The target is the molybdopterin converting factor small subunit from Nevskiaceae.

Target sequence: MKITFAFYGGLTRRCQEDPLTLNLPDDAATLGDAIAVLGERFPDAAEALGRAACAVGDQIMSRRNSALEDGMTVALLPPVAGG

Starting nanobody, numbered sequentially like the target: QVQLQESGGGLVQAGGSLTLSCAVSGLSISSAAMGWFRQAPGKEREFVAAINRSGSNTYYTDSVKGRFTISRDNAKNTVFLQMNSLKPEDTAVYYCAALRLTPGTRDTRRPYELYWGQGTQVTVSS

Predicted structure:
Amino acid sequence: MKITFAFYGGLTRRCQEDPLTLNLPDDAATLGDAIAVLGERFPDAAEALGRAACAVGDQIMSRRNSALEDGMTVALLPPVAGG
Amino acid sequence: QVQLQESGGGLVQAGGSLTLSCAVSGLSISSAAMGWFRQAPGKEREFVAAINRSGSNTYYTDSVKGRFTISRDNAKNTVFLQMNSLKPEDTAVYYCAALRLTPGTRDTRRPYELYWGQGTQVTVSS
Repeated sequence: MKITFAFYGGLTRRCQEDPLTLNLPDDAATLGDAIAVLGERFPDAAEALGRAACAVGDQIMSRRNSALEDGMTVALLPPVAGG
Repeated sequence: QVQLQESGGGLVQAGGSLTLSCAVSGLSISSAAMGWFRQAPGKEREFVAAINRSGSNTYYTDSVKGRFTISRDNAKNTVFLQMNSLKPEDTAVYYCAALRLTPGTRDTRRPYELYWGQGTQVTVSS
């Protein structure tokens, strides 16, 4: 499953591959699973990623238990504005 | 240029109510998802509430569910946060946010435009 992440605010400095496209494991089913994979890739950002709002389509806050769809783009909006 | 301006903050006793407003200029909110965030002293800014472009979906952080209501008035280009049953833990600066899909752009690296307000202080005394 191919997912693209766009990082906003302070996450752009912590996650230097922006946007980042990942092929997630076959058992990744939710936005929460996708964010966990990001936290493994960027351990220093894992706590901030866990608190970030996930925007998909026109929803500023998609639930972490939301289903993943192939080709989805997820915007990560940290709680602290980067500038 | 896009500007978001919050108002309606103030000092209120626990159990009281406030209504926050966010007046937007330079952008029609009918094209944006709108949200409220807050930042308490010594803490990171946290998500509070959101409403999609149509108003059909709302989401609230668990600590405010049942007490806060987000709404939008597209004719006034304004988003609201009704805060009831306020607690001292709700004390924070409240920020309005607008998230717009970048229309017609070929740059998929930045699919959204994110705008913030300047904040309004809410203080809840015990």

Every structure and binding effect described here is a computed prediction, with nothing measured.

## Round 1: Y112S

We begin in the binder's CDR3 with Y112S. Tyr112 lies against the target's Tyr8, Gly57 and Ala75, and hydrogen-bonds to Tyr8 and the Gly57 backbone. The substitution is predicted to destabilize the complex, and the binder cannot be placed reliably. Serine is probably too small to replace the ring.

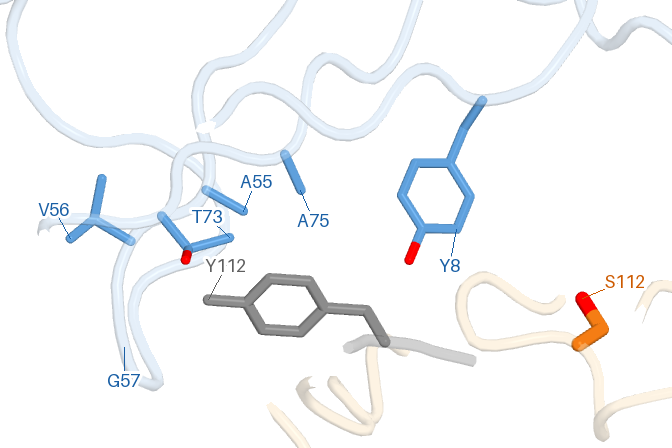
Y112S overlaid on the starting pose, with the old side chain gray, the new one orange, and target residues including Tyr8, Gly57 and Ala75 blue. Throughout, dashed lines are the polar contacts of just the one model drawn; the text goes by what most predictions agree on, which may be fewer bonds.

## Round 2: Y112F

Y112F keeps that ring and removes only its hydroxyl. The calculation sees little difference, so we stay with tyrosine. Phe112 still meets the target's Gly57 and Ala75, and its backbone still bonds to Tyr8, though the Gly57 hydrogen bond and Tyr8 packing disappear. The ring seems to matter more than the hydroxyl.

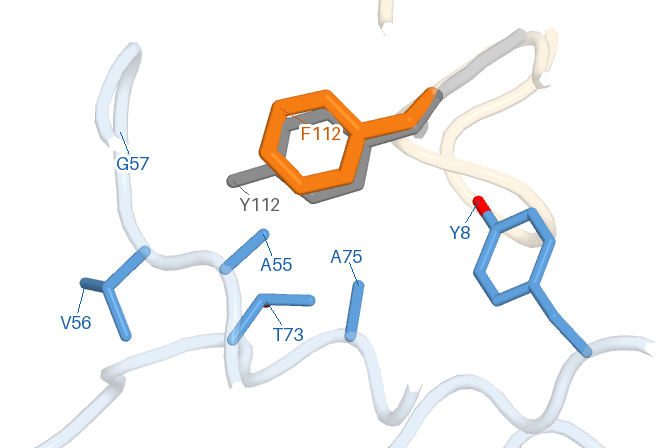
Y112F near target residues Tyr8, Gly57 and Ala75.

## Round 3: L99M/Y112F

L99M/Y112F repeats that substitution and also changes CDR3's Leu99, which rests on the target's Ile60. This variant is expected to be a weaker binder, and its pose is uncertain. Since Y112F alone was tolerated, suspicion falls on methionine, whose flexible chain may fit less snugly than branched leucine.

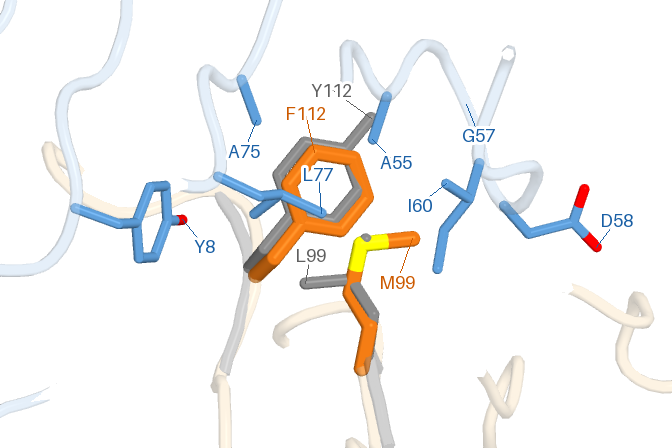
L99M/Y112F with target residues including Tyr8, Gly57 and Ile60.

## Round 4: Y59R

Moving to CDR2, Y59R replaces a tyrosine that only grazes the target's Met61. The modelled interface improves. Arg59 settles against Met61 and hydrogen-bonds to the target's Gln59, while the binder's Arg45 picks up target Ala81. A flexible polar side chain apparently reaches a partner that tyrosine misses. This becomes the best design so far.

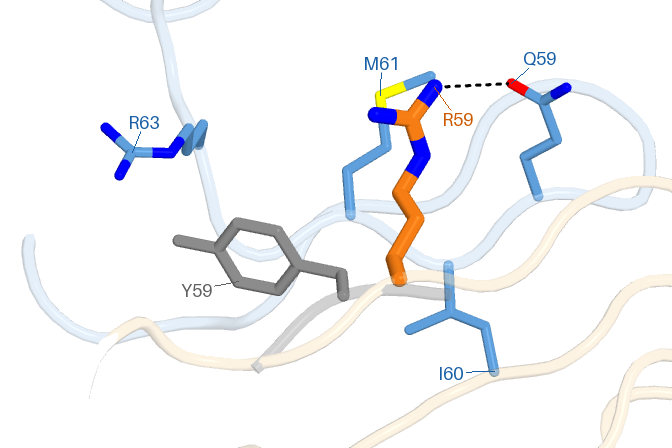
Y59R beside the target's Gln59, Ile60, Met61 and Arg63.

## Round 5: N57T

With Arg59 in place, N57T alters a CDR2 asparagine that leans on the target's Gln59. Predicted binding is essentially unchanged, and we keep asparagine. Threonine just brushes Gln59, suggesting that this packing contributes little.

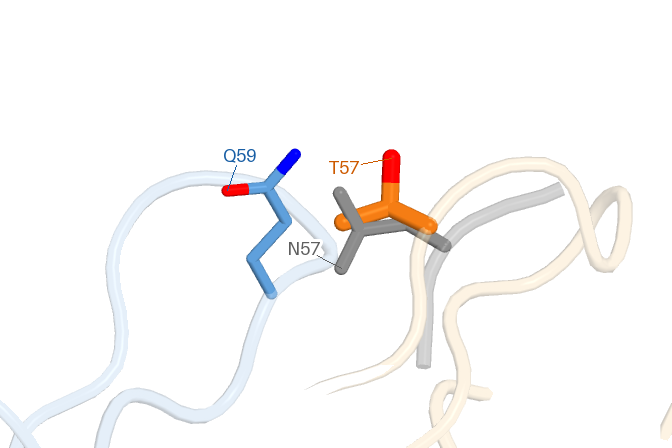
N57T next to the target's Gln59.

## Round 6: L99F/L114S

L99F/L114S changes two CDR3 leucines: Leu99 touches the target's Ile60, and Leu114 its Tyr8. The pair is strongly disfavored by the calculation, which finds no dependable pose. Phenylalanine may crowd its site and serine may strip away hydrophobic contact, but we cannot separate their effects.

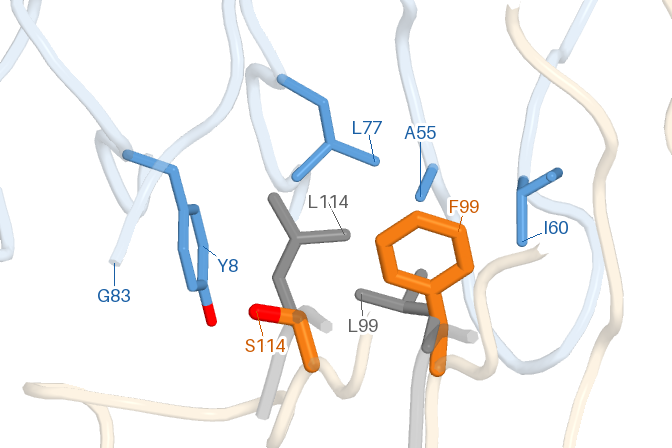
L99F/L114S among target residues Tyr8, Ala55, Ile60 and Leu77.

## Round 7: N52K

In CDR2, N52K puts a positive charge where asparagine sits against the target's Asp58. The modelled interface deteriorates, leaving the binding geometry unclear. Opposite charges attract only usefully when they fit, and lysine may be too long for this spot.

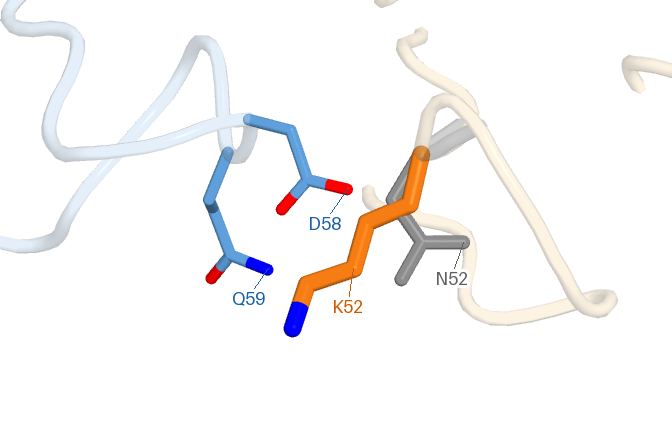
N52K near the target's Asp58 and Gln59.

## Round 8: L101F

CDR3's Leu101 also touches the target's Asp58, and L101F makes it aromatic. We get a weaker predicted binder with no trustworthy pose. Perhaps a rigid ring has too little room beside this target loop.

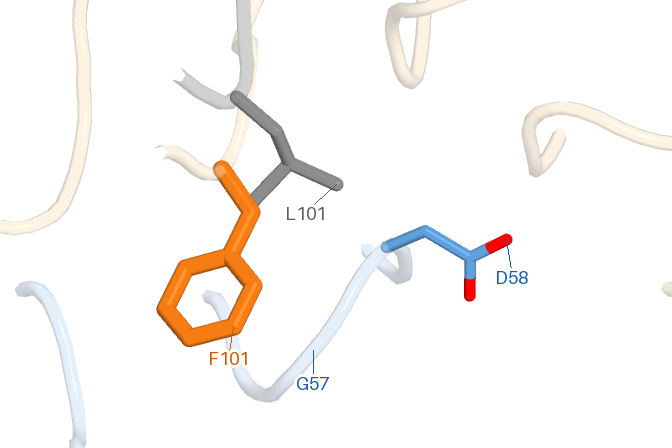
L101F beside the target's Gly57 and Asp58.

## Round 9: N57Q/R109N

N57Q/R109N lengthens CDR2's Asn57, next to the target's Gln59, and shortens CDR3's Arg109, which lies against the target's Pro19. Together they are predicted to destabilize the complex, and no clear arrangement emerges. Losing arginine's reach and charge could be responsible, but neither substitution is tested alone.

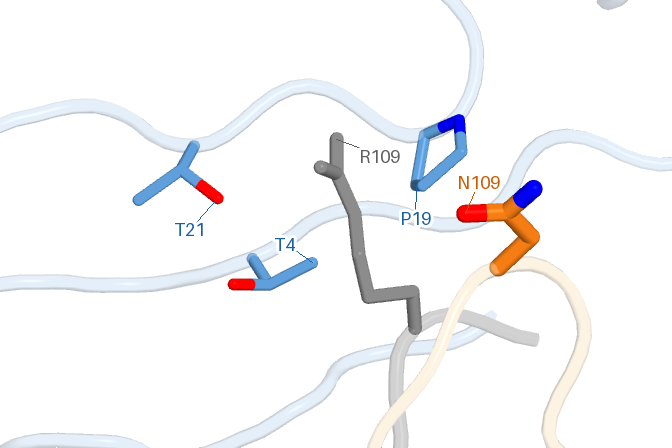
R109N near the target's Thr4, Pro19 and Thr21.

## Round 10: N57Y

N57Y brings a ring to the binder position facing the target's Gln59. The calculation is indifferent, so Asn57 stays. Tyrosine preserves the Gln59 contact. Elsewhere, the binder's Trp116 gains target Val80, while its Arg45 loses a backbone hydrogen bond to target Pro79. Position 57 appears to accept quite different sizes.

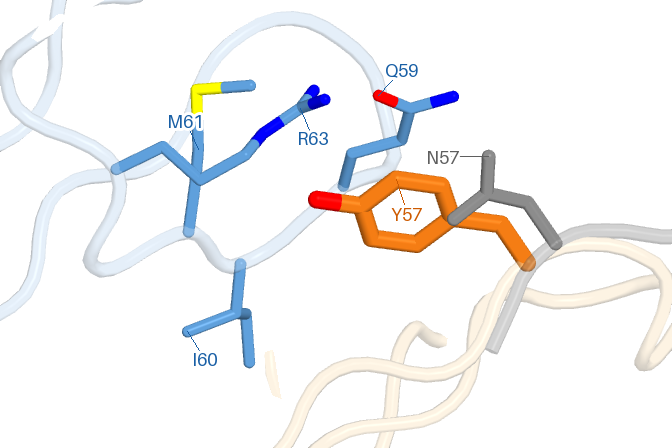
N57Y with the target's Gln59, Ile60, Met61 and Arg63.

## Round 11: L101W

L101W swaps the CDR3 leucine touching the target's Asp58 for tryptophan. The calculation disfavors it and cannot settle on a pose. Both aromatics tried here fare worse than leucine, which fits the idea of limited space.

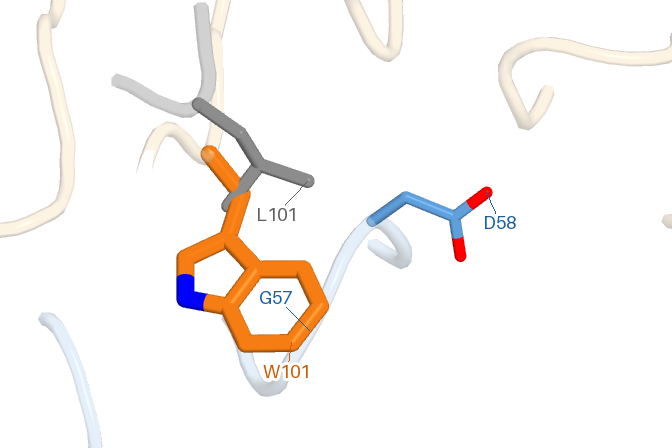
L101W beside the target's Gly57 and Asp58.

## Round 12: N52H/R109H

N52H/R109H places histidines at the binder positions touching the target's Asp58 and Pro19, respectively. The modelled interface deteriorates sharply, with no credible pose. Both positions have figured in earlier setbacks, so a stiff imidazole might suit neither, though either could account for the loss.

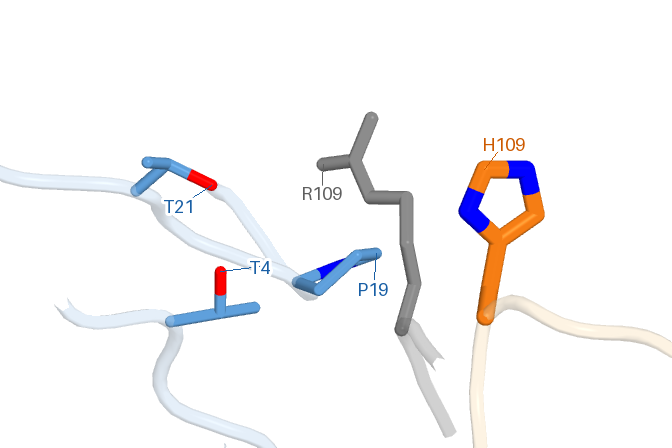
R109H near the target's Thr4, Pro19 and Thr21.

## Round 13: R59D/R110K

R59D/R110K reverses the charge of CDR2's Arg59, which contacts the target's Gln59 and Met61. It also changes CDR3's Arg110, which bonds to the target's Phe7 backbone and forms a salt bridge with Asp18. The combination is predicted to stabilize the complex and becomes the best design so far.

Asp59 keeps Met61 and trades the Gln59 bond for a hydrogen bond to the target's Ser62 backbone and a salt bridge with Arg63. Lys110 retains arginine's partners and adds packing with target Tyr8 and a hydrogen bond to Thr12. Nearby, the binder's Ala33 and Arg53 lose contacts with target Asp58. Better polar pairing at either site could explain the gain.

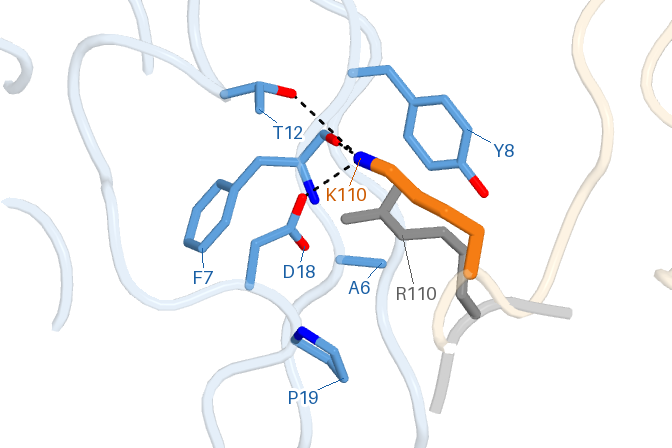
R110K among the target's Phe7, Tyr8, Thr12 and Asp18.

## Round 14: G104Y

Building on Asp59 and Lys110, G104Y enlarges a CDR3 glycine with no persistent target contact. The expected affinity hardly moves, and glycine stays. Tyrosine finds no lasting partner either, so its bulk probably goes unused, although the binder's Arg45 regains target Ala81.

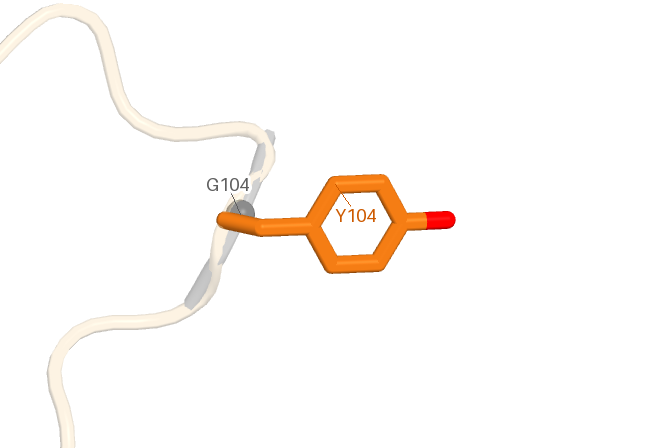
G104Y, with no target residue close enough to draw.

## Round 15: D59Y

D59Y restores the binder's original tyrosine in place of the aspartate engaging the target's Met61, Ser62 and Arg63. The result is expected to be a weaker binder. Tyr59 merely skims Met61, the salt bridge and hydrogen bond vanish, and other contacts slip, including binder Phe47 with target Ala53. Both arginine and aspartate have now outperformed tyrosine, so making a polar contact seems more important than one particular charge.

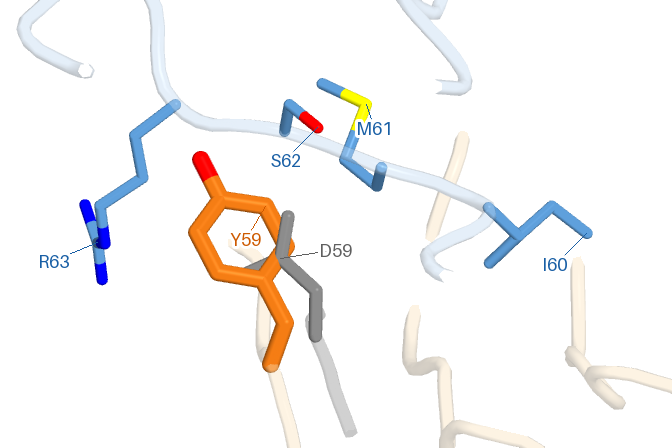
D59Y beside the target's Met61, Ser62 and Arg63.

## Round 16: T108V

T108V exchanges a hydroxyl for a methyl at a CDR3 position that has no stable contact with the target. It is strongly favored by the calculation and becomes the best design so far.

Valine makes no stable contact either, but the binder shifts. Its framework Phe37 gains the target's Ile60 and Ser62, its Ala33 moves from Ile60 to Gln59, and its Glu44 loses the salt bridge to target Arg51. Valine may alter how CDR3 folds, but its own contacts do not explain the gain.

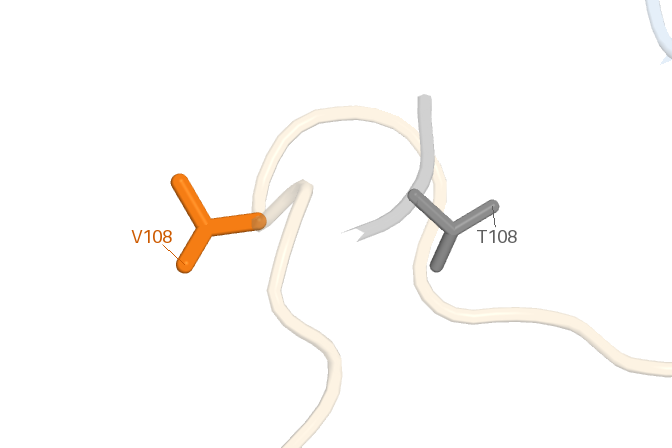
T108V, with the earlier binder overlaid on the new pose and no target residue close enough to draw.

## Round 17: N52H/A97F

On the Val108 design, N52H/A97F changes CDR2's Asn52, now against the target's Asp58 and Gln59, and Ala97, which lightly touches the target's Ile60 from the base of CDR3. The pair is predicted to destabilize the complex severely, and the pose is unresolved. Either ring could crowd the interface, and we cannot tell which matters more.

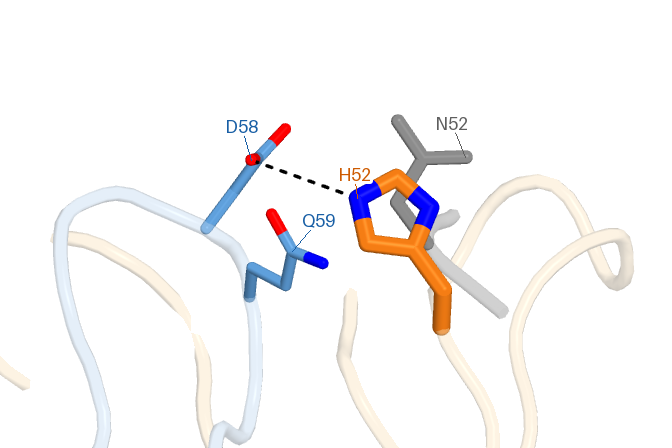
N52H near the target's Asp58 and Gln59.

## What the target wants

The best design overall comes from round 16. It carries Y59D/T108V/R110K and is expected to be a much stronger binder than the starting nanobody, with a confidently modelled interface.

Final sequence: QVQLQESGGGLVQAGGSLTLSCAVSGLSISSAAMGWFRQAPGKEREFVAAINRSGSNTDYTDSVKGRFTISRDNAKNTVFLQMNSLKPEDTAVYYCAALRLTPGTRDVRKPYELYWGQGTQVTVSS

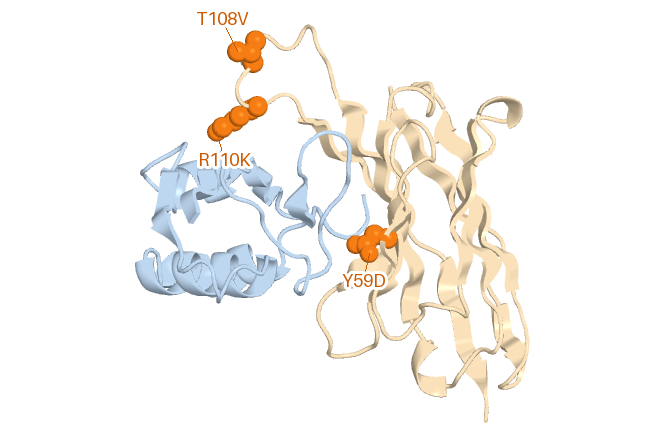
The final complex, with the target pale blue, the binder pale orange, and side chains that differ from the start as orange spheres.

The predictions favor a well-fitted hydrophobic core. An aromatic at binder position 112 covers the target's Tyr8, Ala55, Gly57 and Ala75. The binder's Leu99 meets Ala55, Ile60 and Leu77, with its Leu114 also on Leu77 and its framework Phe37 and Phe47 around Ile60.

Around that core, they favor matched polar partners: aspartate at binder position 59 for the target's Arg63, and a positive side chain at 110 for its Asp18 and Phe7 backbone. Valine is preferred at 108, apparently indirectly, while 57 and 104 tolerate change without benefit.

The calculations argue against serine at 112, tyrosine at 59, and larger residues at 52 or 101 beside the target's Asp58. Keeping the binder's Ala97, Leu99, Arg109 and Leu114 also looks prudent, although that evidence comes only from paired substitutions.